The target is a single-stranded DNA-binding protein from Flavobacteriales. The site used here spans a patch of strands and the helices beside it, with hydrophobic side chains bordered by charged ones.

Target sequence: MSTSVNKVILVGNLGTDVKSHKFSDGNMVVNFPVATSESYINRDTGEKVDVTDWHNITARNKLAELCEKFLKKGSKVYIEGKLKTRKFDDNGVTKHVTEVIADNVLFLSNLIGKPLENSMDLDD

Starting design, a 64-residue minibinder: DSFRLDDPDDVEQFYRDQLAALDEIIARPDLSDEGRRDFRAYKAKFQRGFDRFQVRRAARRAAQ

All structures and binding effects here were inferred by computation, not observed. Each variant was made from the incumbent, the best design at that point.

Per the model, F3->V probably lowered affinity for the target. In the binder's opening loop, F3 had rested against target L66, K69 and F70 and made a backbone hydrogen bond to E65. Valine may have been too small for that surface, though the variant could not be placed reliably.

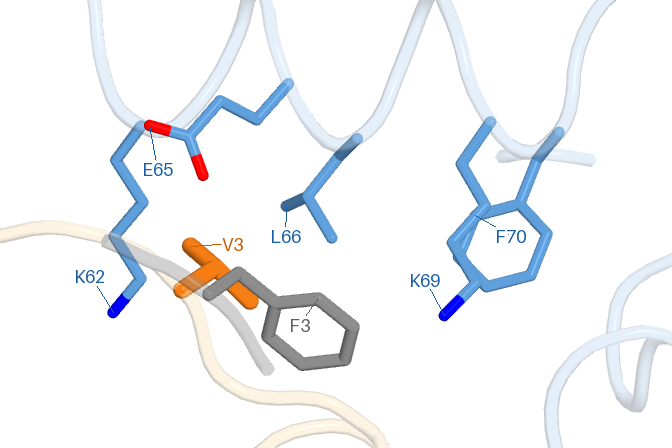
F3->V beside target L66, K69 and F70, with the old side chain gray, the new one orange and target residues blue. These views use one predicted model apiece and draw its polar contacts as dashes; the description keeps to bonds found in a majority of the models.

The Y42->E variant's predicted binding fell far short of the incumbent's. Y42, on binder helix 2, had hydrogen-bonded to target K76 and lain against K76 and L108. No dependable complex emerged with glutamate, suggesting that the starting design relied on those contacts.

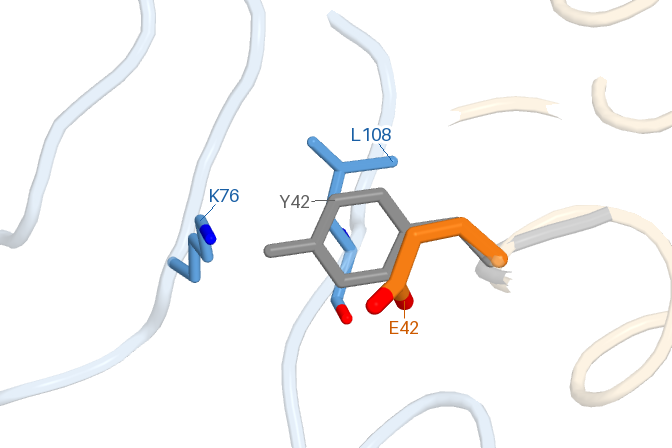
Y42->E near target K76 and L108.

For R56->K, the call was roughly flat predicted binding. On binder helix 2, arginine had touched target E117 and hydrogen-bonded to its backbone. Lysine formed a salt bridge with target D121 instead, while binder R60 lost its bridge to D123. Gain and loss may have cancelled, and R56 stayed.

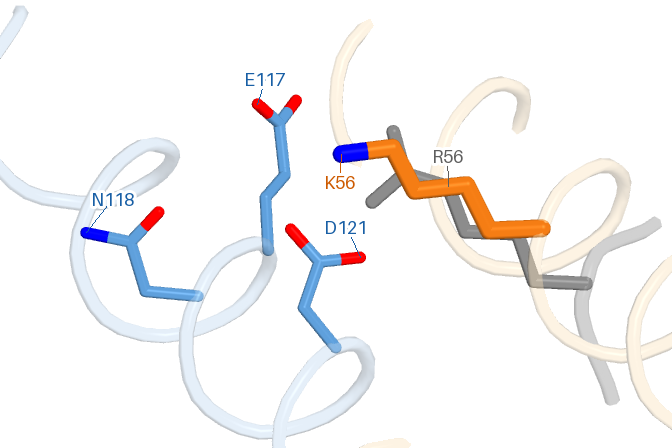
R56->K with target E117, N118 and D121.

With Y42->D, modelled binding went down. Aspartate, like glutamate, lacks the ring that had met target K76 and L108. Its binding mode was uncertain, leaving the milder penalty unexplained.

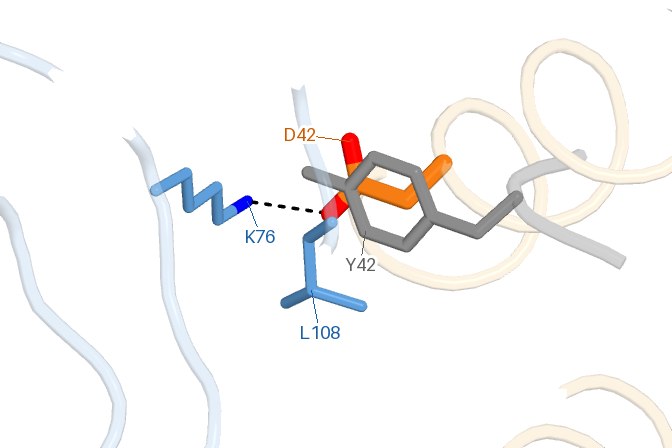
Y42->D near target K76 and L108.

Per the model, D38->E/Y42->E probably lowered affinity sharply. Binder D38, on helix 2, had no lasting target contact, and lengthening it did not make up for losing the tyrosine. Again the binder could not be positioned with confidence.

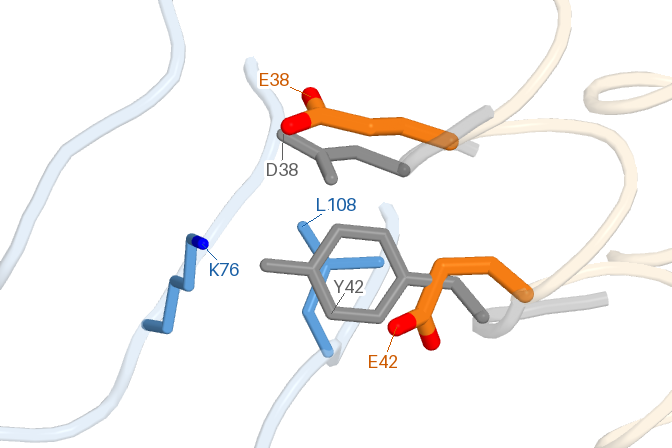
D38->E/Y42->E with target K76 and L108.

The F3->Y variant's computed binding greatly underperformed the incumbent's. The added hydroxyl may have been poorly accommodated against target L66 and F70, since burying an unpaired polar group is costly, but there was no reliable structure to confirm this.

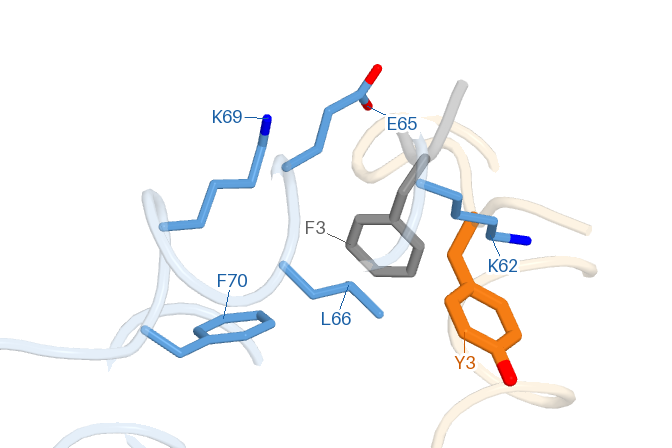
F3->Y laid onto the earlier design's pose, beside target L66, K69 and F70.

The prediction for E24->R/F46->M was that binding was up. On binder helix 1, E24 had lacked a steady partner, and arginine just grazed target N104. On helix 2, F46 had leaned on target I112, whereas methionine only brushed F107. Binder I25 also lost its contact with target L106, and binder R52 and R56 lost their polar bonds to E117. These contacts did not explain the gain, and neither mutation could be credited alone. The pair was carried forward in the new incumbent.

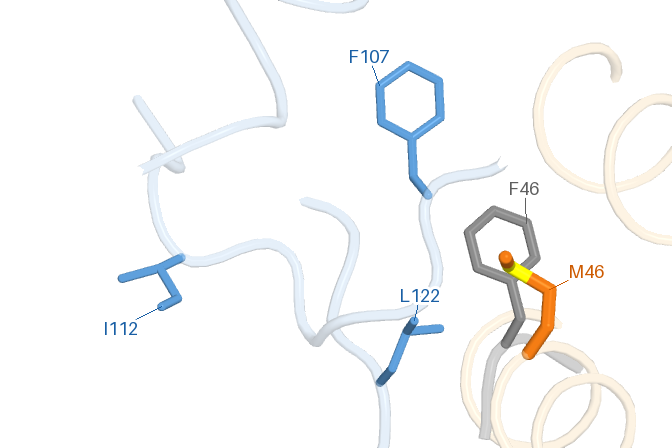
F46->M among target F107, I112 and L122.

With G49->M, predicted binding stayed about level. This helix 2 glycine had made no regular contact, and methionine reached target G113. Touching a residue with no side chain apparently added little, and the mutation was not kept.

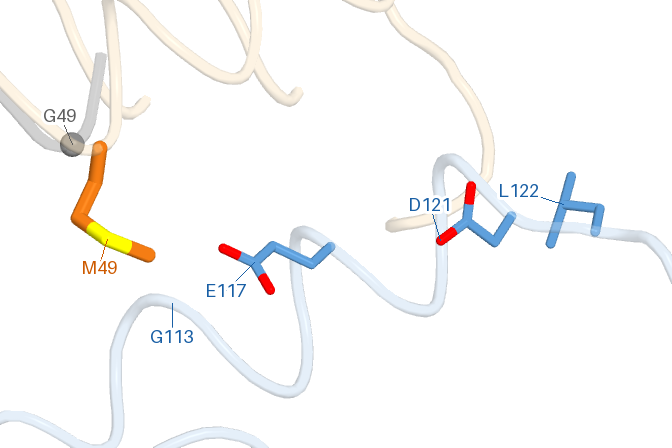
G49->M near target G113, E117 and L122.

Per the model, A21->L probably boosted affinity greatly. On binder helix 1, alanine had touched only target L106, while leucine covered both N104 and L106. Binder R24 also gained a salt bridge with target E80, and binder F39 reached L106. The larger hydrophobic side chain plausibly filled space over the strands and helped seat its neighbours. This variant became the incumbent.

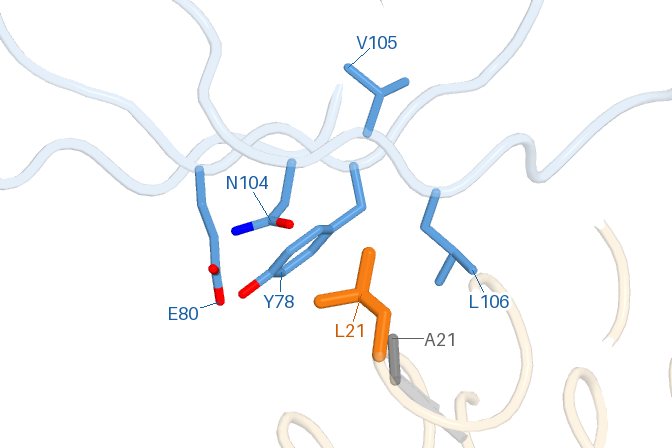
A21->L with target Y78, E80, N104 and L106.

The F3->L/R24->K variant's predicted binding trailed the incumbent's by a wide margin. Leucine kept contact with target E65 and L66 and added a backbone hydrogen bond to K69, but gave up the ring's packing against K69 and F70. Lysine lost the salt bridge to target E80. The binder shifted, and its L21 met target Y78. Either mutation, or both, could have been responsible.

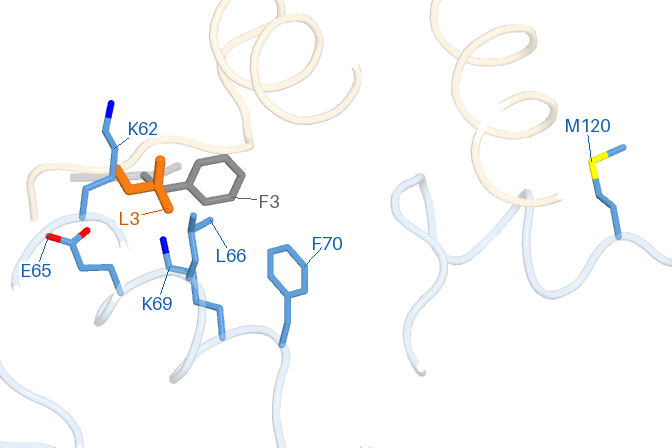
F3->L beside target E65, L66, K69 and F70.

For F39->L, the model's call was that binding was down. From binder helix 2, phenylalanine had spanned target Y78, L106 and L108, but leucine scarcely reached L108. This strand surface seemed to need the broad ring, and a new contact between binder F3 and target K62 did not compensate.

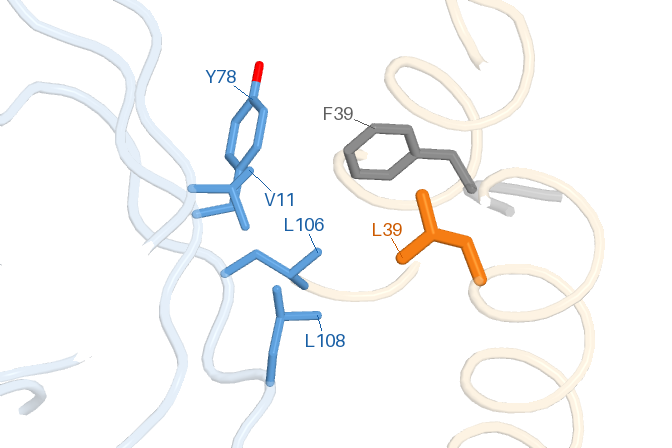
F39->L with target Y78, L106 and L108.

With S2->Y/Q18->H, computed binding dropped steeply. In the binder's opening loop, serine had hydrogen-bonded to target E65. Tyrosine bonded to E65 through its own backbone, added hydrogen bonds to target N61 and the G26 backbone, and lay against N61 and K62. On binder helix 1, Q18 had hydrogen-bonded to the backbones of target V105 and F107. Histidine preserved the packing but only the V105 bond. Glutamine's amide can donate and accept at once, which suits a strand edge, so its loss was a plausible cause, though neither mutation was tested alone.

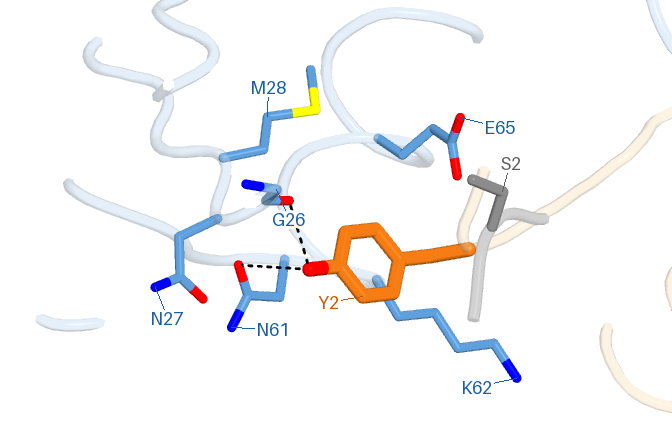
S2->Y near target G26, N61, K62 and E65.

Per the model, F14->Y probably left affinity much the same. On binder helix 1, tyrosine retained the ring's contacts with target L66, F70 and F107 and added I112, while binder S2 lost its hydrogen bond to E65. Either aromatic seemed to suit this patch, and F14 remained.

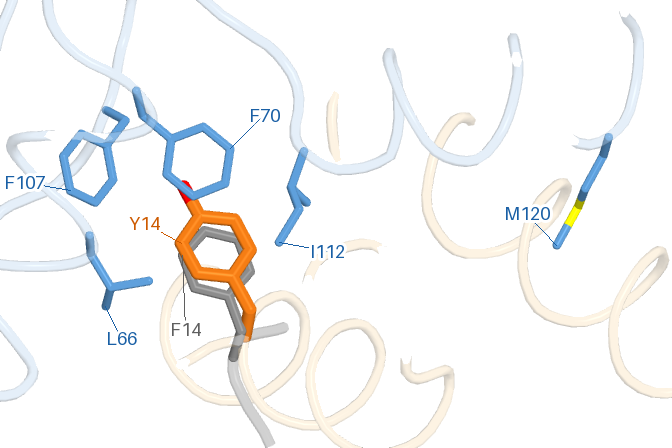
F14->Y among target L66, F70, F107 and I112.

The R28->L/M46->L variant's modelled binding underperformed the incumbent's. In the loop between the binder's helices, R28 had skimmed target I9, and leucine found no steady partner. Binder position 46 traded faint contacts with target L106 and F107 for packing against I112. These small changes did not clearly account for the decline.

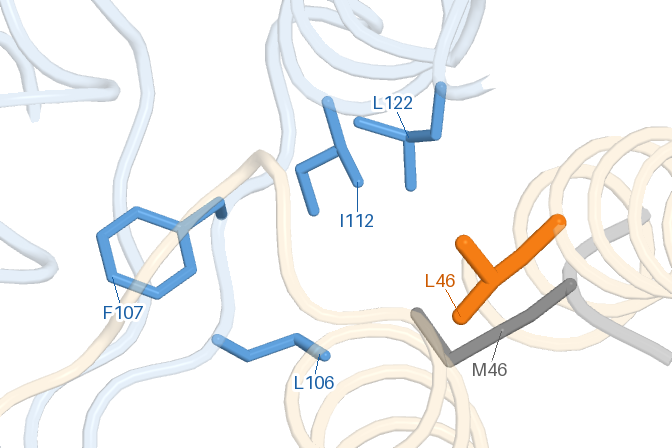
M46->L near target L106, F107 and I112.

The prediction for Y42->E, made on the current incumbent, was that binding was up. Here tyrosine had touched only target L108, without its earlier bond to K76, and glutamate kept that contact. The ring had perhaps become dispensable after the mutations at binder positions 21, 24 and 46, although the contacts did not show why glutamate was preferred. A mutation heavily penalized in the starting design thus joined the incumbent.

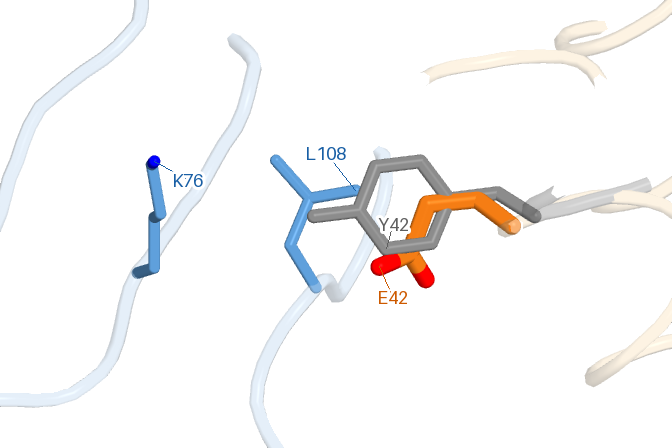
Y42->E beside target K76 and L108.

With F14->N, expected binding went down. Phenylalanine had contacted target L66, F70, F107, I112 and L116, of which asparagine kept only I112. The binder moved: its Y15 and Q18 met target I112, while its L5, Y15 and F53 lost contacts with S119, L116 and M120, respectively. A small polar side chain probably could not fill the hydrophobic space that either ring had occupied.

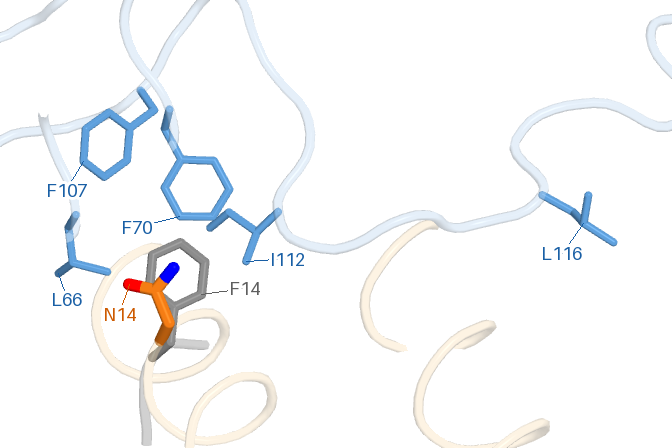
F14->N among target L66, F70, F107, I112 and L116.

The best design overall carried A21->L/E24->R/Y42->E/F46->M. It was predicted to bind far better than the start, with a confidently modelled interface.

Final sequence: DSFRLDDPDDVEQFYRDQLALLDRIIARPDLSDEGRRDFRAEKAKMQRGFDRFQVRRAARRAAQ

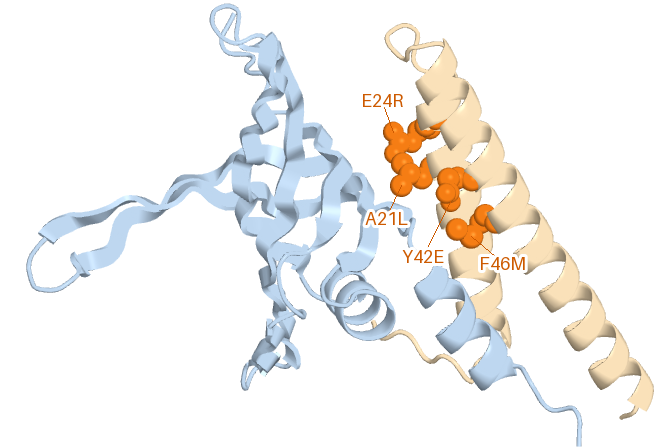
The final complex, with the target pale blue, the binder pale orange and side chains that differ from the start as orange spheres.

Overall, the predictions favored a binder that covered two hydrophobic areas. Around target L66, F70 and F107, they preferred phenylalanine at binder position 3 and either phenylalanine or tyrosine at 14. Over the strands around target Y78 and L106, they preferred leucine to alanine at binder position 21, and phenylalanine to leucine at 39. The favored design also had Q18 bonded to the target's V105 and F107 backbone and R24 paired with target E80, though neither was varied alone.

The changes to avoid, by these predictions, were shrinking the rings at binder positions 3, 14 or 39 and adding a hydroxyl at 3. New contacts from binder positions 49 and 56 brought no clear benefit. Position 42 depended on context: tyrosine was favored while it engaged target K76, and glutamate in the later design, where that contact had gone.